Student: The target is a bacterial thioredoxin-like fold domain-containing protein: MNIEIFSSPGCGKCGHAKEALRKLADDLNNKLGDDKIHWREVDILEEIDHAVELGVMSTPSIAIDGELIFTSLPSAQKLRTELESRLERDGNNLSDAGSTT

The starting design is an 87-residue minibinder: SHHLRAMLEVIRRAKRVLPHLAPAFDQIGENAANVAGNLRLLIGELRYFRRVLERQGRLHPKVAPQVEELIRMLDEIIAAAEEDLNN

Predicted structure:
Amino acid sequence: MNIEIFSSPGCGKCGHAKEALRKLADDLNNKLGDDKIHWREVDILEEIDHAVELGVMSTPSIAIDGELIFTSLPSAQKLRTELESRLERDGNNLSDAGSTT
Amino acid sequence: SHHLRAMLEVIRRAKRVLPHLAPAFDQIGENAANVAGNLRLLIGELRYFRRVLERQGRLHPKVAPQVEELIRMLDEIIAAAEEDLNN
Repeated sequence: MNIEIFSSPGCGKCGHAKEALRKLADDLNNKLGDDKIHWREVDILEEIDHAVELGVMSTPSIAIDGELIFTSLPSAQKLRTELESRLERDGNNLSDAGSTT
Repeated sequence: SHHLRAMLEVIRRAKRVLPHLAPAFDQIGENAANVAGNLRLLIGELRYFRRVLERQGRLHPKVAPQVEELIRMLDEIIAAAEEDLNN
């Protein structure tokens, strides 16, 4: 699973969005015991054509496997639910991962 | 800056041509205002807005002539801003 978080220098919310994604990706990869989630920050001013052709107009935005999924900052739970749903459709078992610790 | 003011005029016009995208155009203006003290970053925001409008002209052929006019206005702003950056 490849996640792109789109940001720009003028984006006041993008720091919090990146931190939330980093924490969630680390947590899910640890629960799976494998690096299933890869993510990167995309500066829309440095990768203009890529961002525009995906339909990114506002920041932060989140694309998952080349599809624009969030056009504004989702809640941490909404982002977690989306990633967990996609991982389970890909054949990963997260039922034990629903346990704390 | 007069470059930011010129950009915001194009944004105002873009909201009239594509009113359903007004919130997104306002966000582009806010991002540009937040970096207006850095001419290189402002030119980046101008170039991003230009590319956004190019895509919208392809998606909405009925307003393509109006979008092309907006792009011409942006190209004049970008040229002036790049001249200032190099001087």

How does it sit?

Tutor: Every structure and binding verdict here comes from computation, not experiment. Binder helix 2 lies along the target loops carrying S8 to G10 and M57 to T59. Binder L21, A24, F25 and V52 gather around target M57. From helix 3, binder Y48 rests against target I44, I48 and V52, while binder R51 and R58 form salt bridges with target D49 and E53. Each mutant is built on and compared with the best design so far, the reference.

Student: Binder N34 touches target G10 and hydrogen-bonds to its backbone. What's N34Q likely to do to binding?

Tutor: Likely nothing. Glutamine still touches G10 but loses the hydrogen bond, which suggests that bond contributes little. The reference stays.

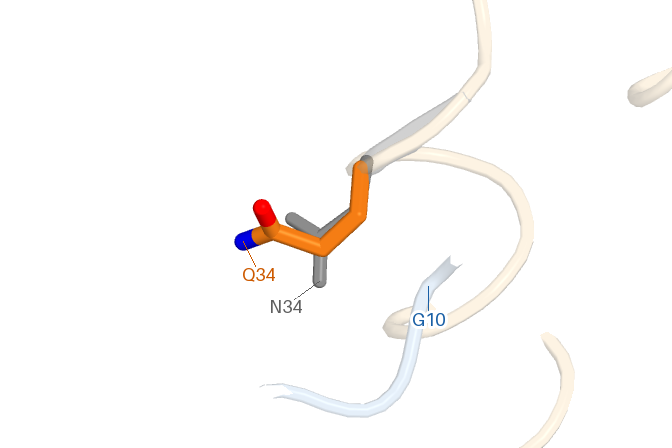
N34Q beside target G10, with the old side chain gray, the new one orange and the target blue. Each close-up shows one of several predicted models, with close polar atoms joined by dashes; the description keeps to bonds found in a majority of the models.

Student: Binder L21, in a loop, leans on target M57. Does L21F represent an improvement?

Tutor: Yes, a predicted improvement, and it becomes the reference. Phenylalanine meets the same methionine. It may fit more snugly, but the contacts alone don't explain the gain.

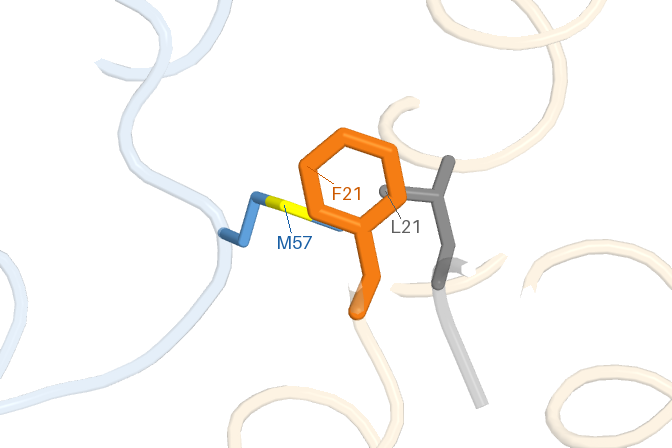
L21F beside target M57.

Student: Binder L41, in helix 3, rests on target P9. Would L41I be a step backward?

Tutor: No, the prediction is more like standing still. Isoleucine, similarly sized and nonpolar, also meets the proline. L41 stays.

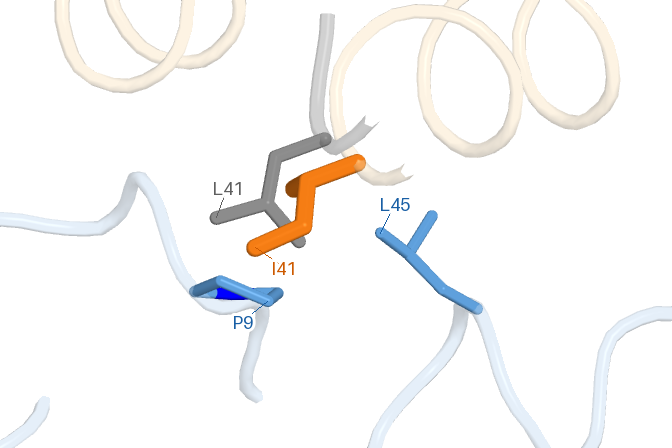
L41I with target P9 and L45.

Student: Binder R51 touches target I48 and V52 besides pairing with D49; binder R55 touches target V52 and hydrogen-bonds to its backbone. Does R51Y with R55G weaken or strengthen the association?

Tutor: It is predicted to weaken it greatly. Tyrosine keeps only target I48, glycine makes no lasting contact, and binder Y48 loses target A51 and V52. Glycine may also loosen helix 3, though neither substitution can be blamed alone.

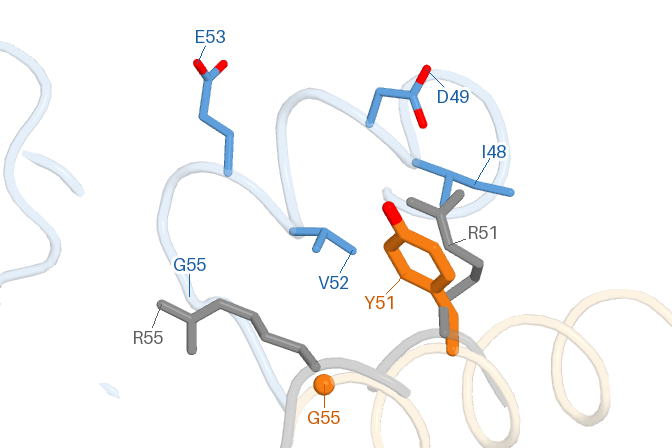
R51Y and R55G with target I48, D49, V52, E53 and G55.

Student: Binder Y48 contacts target I44, I48, A51 and V52 and bonds to the V56 backbone, while binder R55 holds target V52. Choose one label for Y48I with R55L: beneficial, detrimental or neutral.

Tutor: Detrimental, by a large predicted margin. The mutant has no reliable placement, so its contacts are unknown. Losing both the ring and the arginine plausibly undermines helix 3's hold.

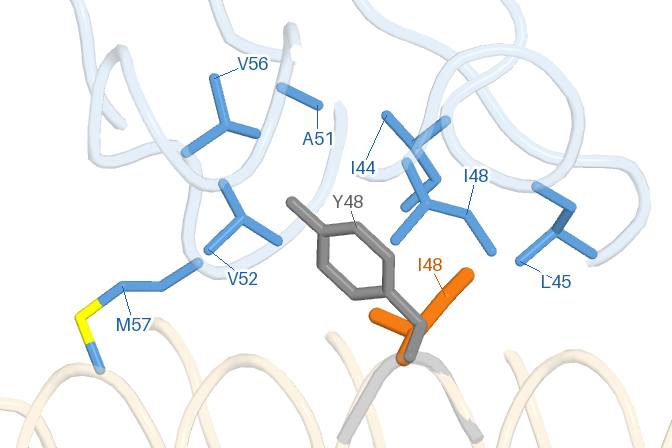
Y48I overlaid on the reference pose, with target I44, I48, V52 and neighbors.

Student: In the reference, binder N31 touches target G10 and hydrogen-bonds to T59, and binder G44 grazes target L45. What's N31L with G44W likely to do?

Tutor: Likely diminish binding severely. Again, no trustworthy pose emerges. Leucine cannot make that side-chain hydrogen bond, and tryptophan may crowd the interface, but their effects can't be separated.

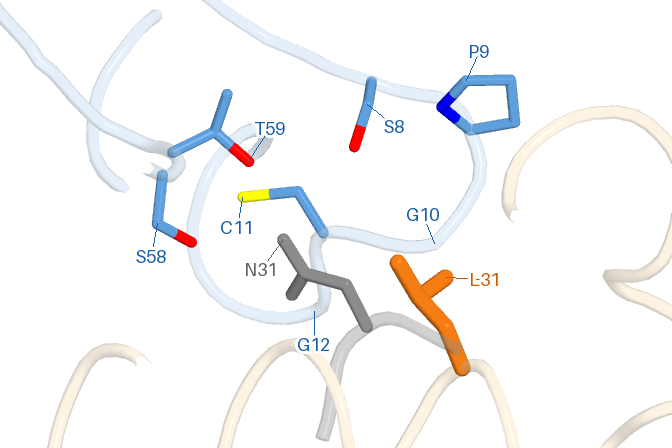
N31L overlaid on the reference pose, with target S8 to G12, S58 and T59.

Student: On helix 2, binder I28 brushes target M57, and binder N34 bonds to target G10. Does I28L with N34S improve binding?

Tutor: No; predicted binding is neither better nor worse. Leucine still only brushes M57, serine preserves the backbone bond, and binder Y48 adds contact with target V56. Both substitutions seem to fill the old roles, and neither is kept.

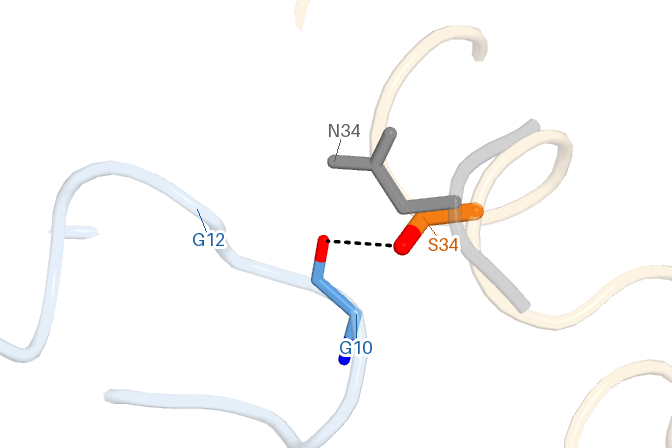
N34S with target G10 and G12.

Student: Binder A33 and L59, in helices 2 and 3, make no lasting target contact. Would A33E with L59K be a step backward?

Tutor: No, the computed result is a standstill. Neither new charge engages the target, which probably explains it. The reference is unchanged.

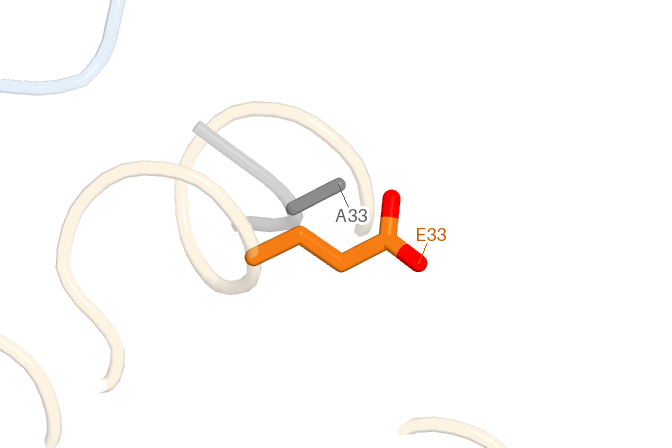
A33E, with no target residue near enough to draw.

Student: Binder Q27 lies against target S58, and binder R51 pairs with target D49. Does Q27D with R51L weaken or strengthen the association?

Tutor: Neither, as modelled, so neither is kept. Aspartate retains S58, gains a salt bridge with target K13 and bonds to the T59 backbone. Leucine keeps target I48 and V52 but loses D49, and binder Y48 loses target A51. Gains and losses may cancel, or each may be small.

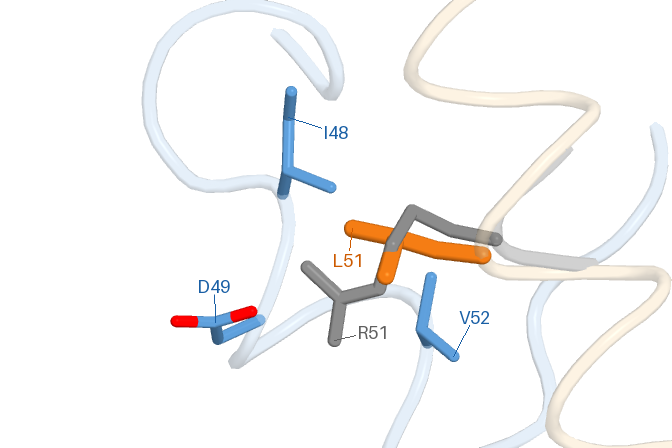
R51L with target I48, D49 and V52.

Student: Binder E45 now only skims target S8, G10 and L45; binder P65, in helix 4, has no regular partner. Is E45Y with P65E beneficial, detrimental or neutral?

Tutor: Beneficial in the prediction, and both enter the reference. Tyrosine nestles against target S8 and L45, hydrogen-bonding to S8 and the P9 backbone. Binder Q27 gains a bond to the target T59 backbone, binder N31 loses its T59 bond, and binder Y48 loses target A51. Binder E65 stays off the target, so tyrosine is the likelier cause, though this pair doesn't prove it.

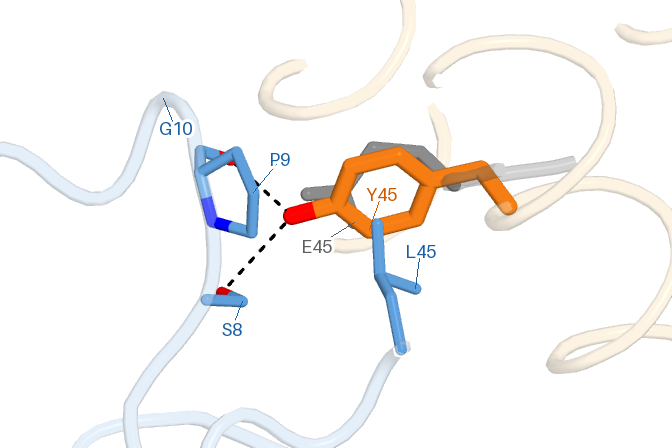
E45Y with target S8, P9, G10 and L45.

Student: Binder Y45 now spans target S8, P9 and L45. What's Y45I likely to do to binding?

Tutor: Likely diminish it. Isoleucine retains only target L45. This single substitution suggests that nonpolar contact is not enough: tyrosine's ring also delivers a hydroxyl to the target loop.

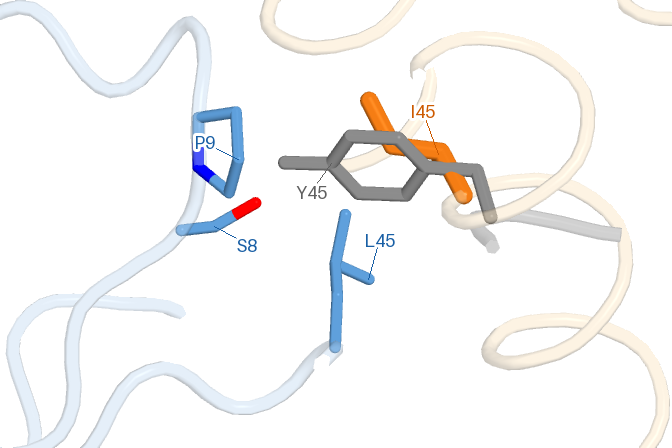
Y45I with target S8, P9 and L45.

Student: On helix 3, binder R47 grazes target I48, and binder Q56 rests on target M57. Is R47H with Q56Y an improvement?

Tutor: No, a predicted regression. Both new residues keep those contacts, but binder V52 loses target M57, and binder R58 loses its salt bridge to target E53. The rings may shift the helix; which one matters is unresolved.

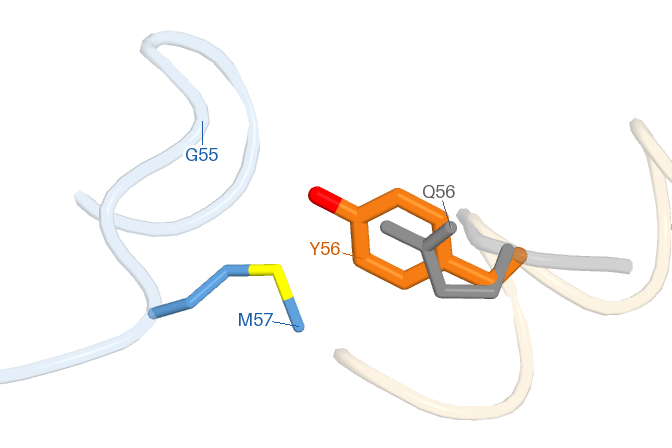
Q56Y with target G55 and M57.

Student: Binder F21 sits against target M57, which binder I28 just reaches. Would F21Y with I28V be a step backward?

Tutor: No, expected binding stands still. Both contacts persist, so the extra hydroxyl and smaller valine appear tolerated. Neither is carried forward.

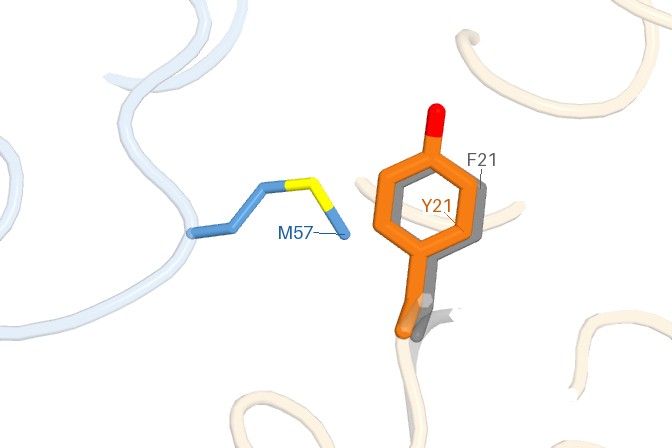
F21Y beside target M57.

Student: Binder R58 pairs with target E53, while binder K62, in a loop, has no stable target contact. Does R58K with K62E weaken or strengthen the association?

Tutor: It is predicted to do neither. Neither new residue holds the target, so the E53 salt bridge seems dispensable, perhaps because water competes for those charges. The reference stands.

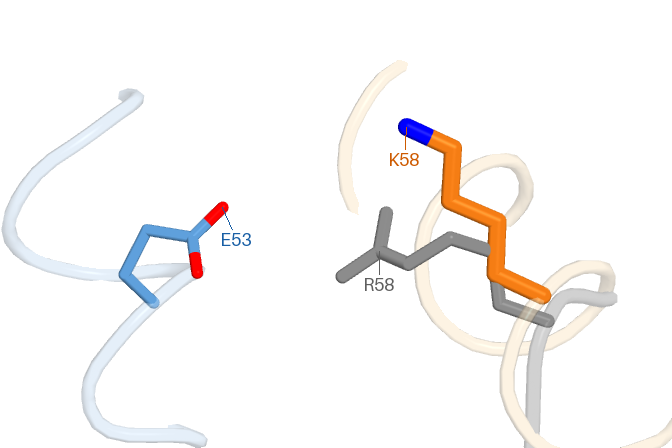
R58K with target E53.

Student: Back to binder F21, on target M57. Choose one label for F21V: beneficial, detrimental or neutral.

Tutor: Neutral, as computed, so F21 stays. Valine still reaches the methionine. Since it matches phenylalanine here, while leucine fares worse in the starting design, neither size nor aromaticity neatly explains this position.

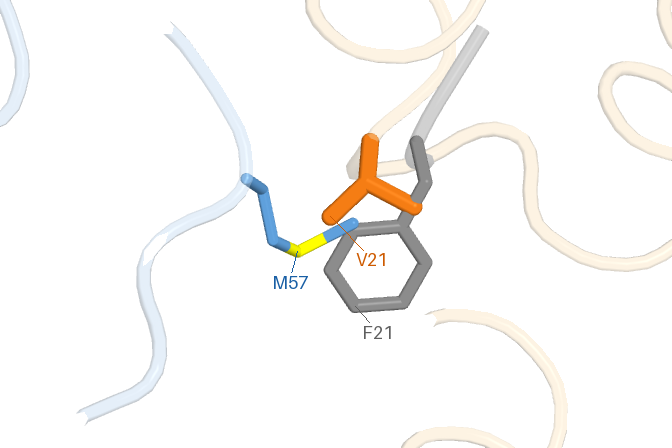
F21V beside target M57.

Student: Binder N34 still touches target G10 and bonds to its backbone. What's N34H likely to do?

Tutor: Likely nothing to binding. Histidine keeps the hydrogen bond but loses the packing. With glutamine and serine also tolerated, this position looks permissive. N34 remains.

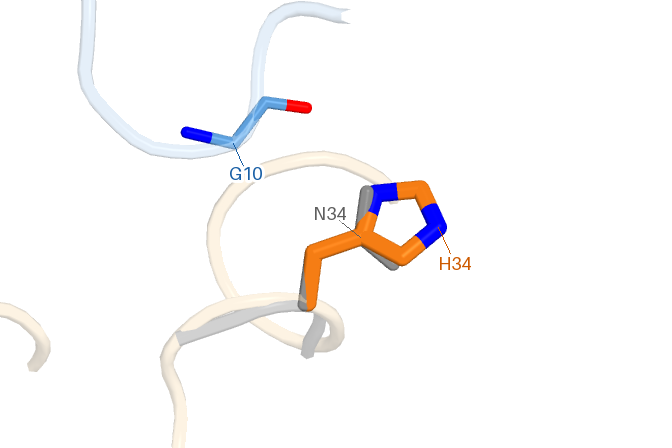
N34H beside target G10.

Student: Binder A24 touches target M57, and binder Y45 engages target S8, P9 and L45. Does A24V with Y45V represent an improvement?

Tutor: No, a large predicted regression. Binder V24 keeps M57, but binder V45 holds only target L45. Binder Q27 and N34 lose their bonds to the target backbone, and binder Q56 loses target M57. The tyrosine loss echoes Y45I, and extra bulk at 24 may compound it.

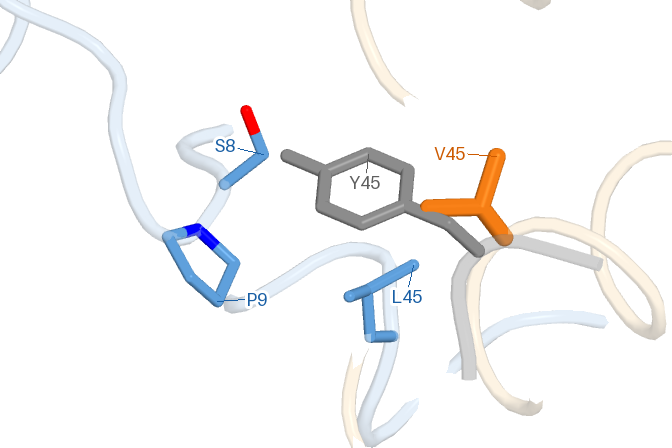
Y45V with target S8, P9 and L45.

Student: Binder L41 still rests on target P9. With binder Y45 now nearby, would L41I be a step backward?

Tutor: No, modelled binding again stands still. Isoleucine keeps P9, and Y45 gains packing against it too, apparently adding little. L41 is retained.

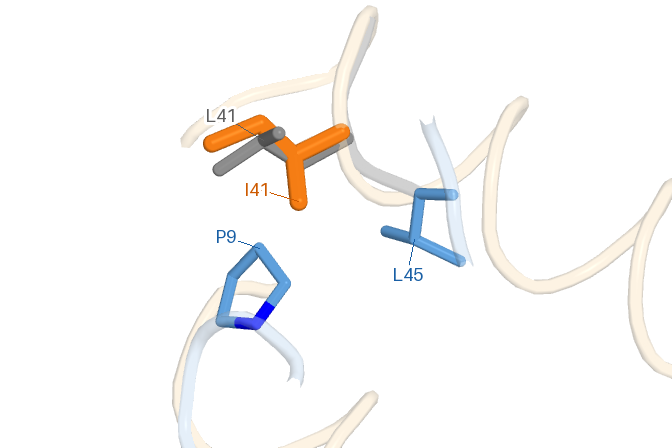
L41I with target P9 and L45.

Student: Binder Q27 touches target S58 and bonds to the T59 backbone. Binder Y48 contacts target I44, L45, I48 and V52 and bonds to the V56 backbone. Does Q27N with Y48F weaken or strengthen the association?

Tutor: It is predicted to strengthen it, and this mutant becomes the reference. Asparagine preserves glutamine's contacts. Phenylalanine gives up the hydrogen bond and target L45, keeps I44, I48 and V52, and adds M57. Binder N31 gains contact with target C11 and a bond to T59. A plain ring may suit this nonpolar patch, or the shorter amide may seat helix 2 better; the credit can't be divided.

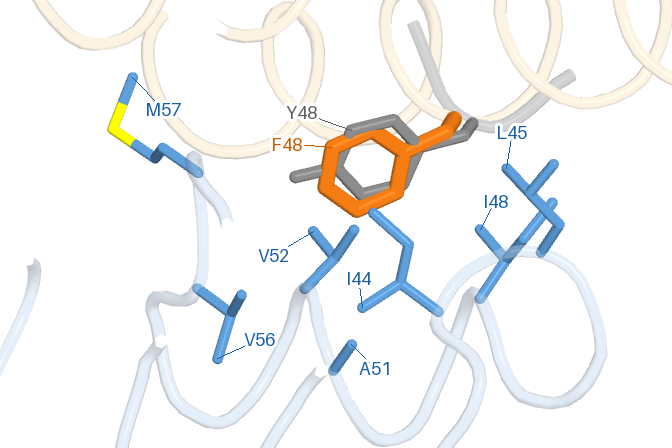
Y48F with target I44, I48, V52, M57 and neighbors.

Student: Which design is best overall?

Tutor: The one carrying L21F, Q27N, E45Y, Y48F and P65E, with a confidently modelled interface and far better predicted binding than the start: SHHLRAMLEVIRRAKRVLPHFAPAFDNIGENAANVAGNLRLLIGYLRFFRRVLERQGRLHPKVAEQVEELIRMLDEIIAAAEEDLNN

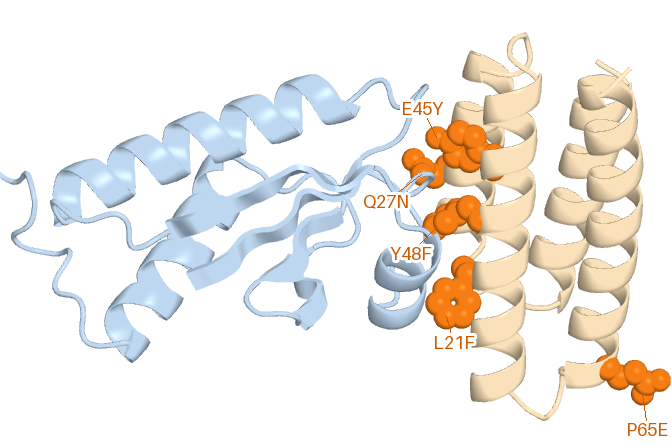
The final complex, target pale blue and binder pale orange, with side chains that differ from the start as orange spheres.

Student: So what does this target want from a binder?

Tutor: The predictions favor two aromatic residues on helix 3. The clearest case is tyrosine at binder 45, which touches target L45 while hydrogen-bonding to S8 and P9. At binder 48, they favor a ring against target I44, I48 and V52. Its hydroxyl appears unnecessary, since phenylalanine does better when paired with asparagine at binder 27.

The favored designs also surround target M57 with nonpolar side chains at binder 21, 24, 25 and 52, with phenylalanine or valine serving at 21. They offer amides at binder 27 and 31 to target T59, and cover target V52 with binder R51 and R55. Binder 34, 41 and 58 accept the alternatives tried, and neither starting salt bridge looks essential.

The predictions argue against short branched side chains at binder 45. From paired substitutions only, they also caution against removing the ring at binder 48, replacing R55 with glycine or leucine, making 31 nonpolar, or adding bulk at 24, 44 or 56.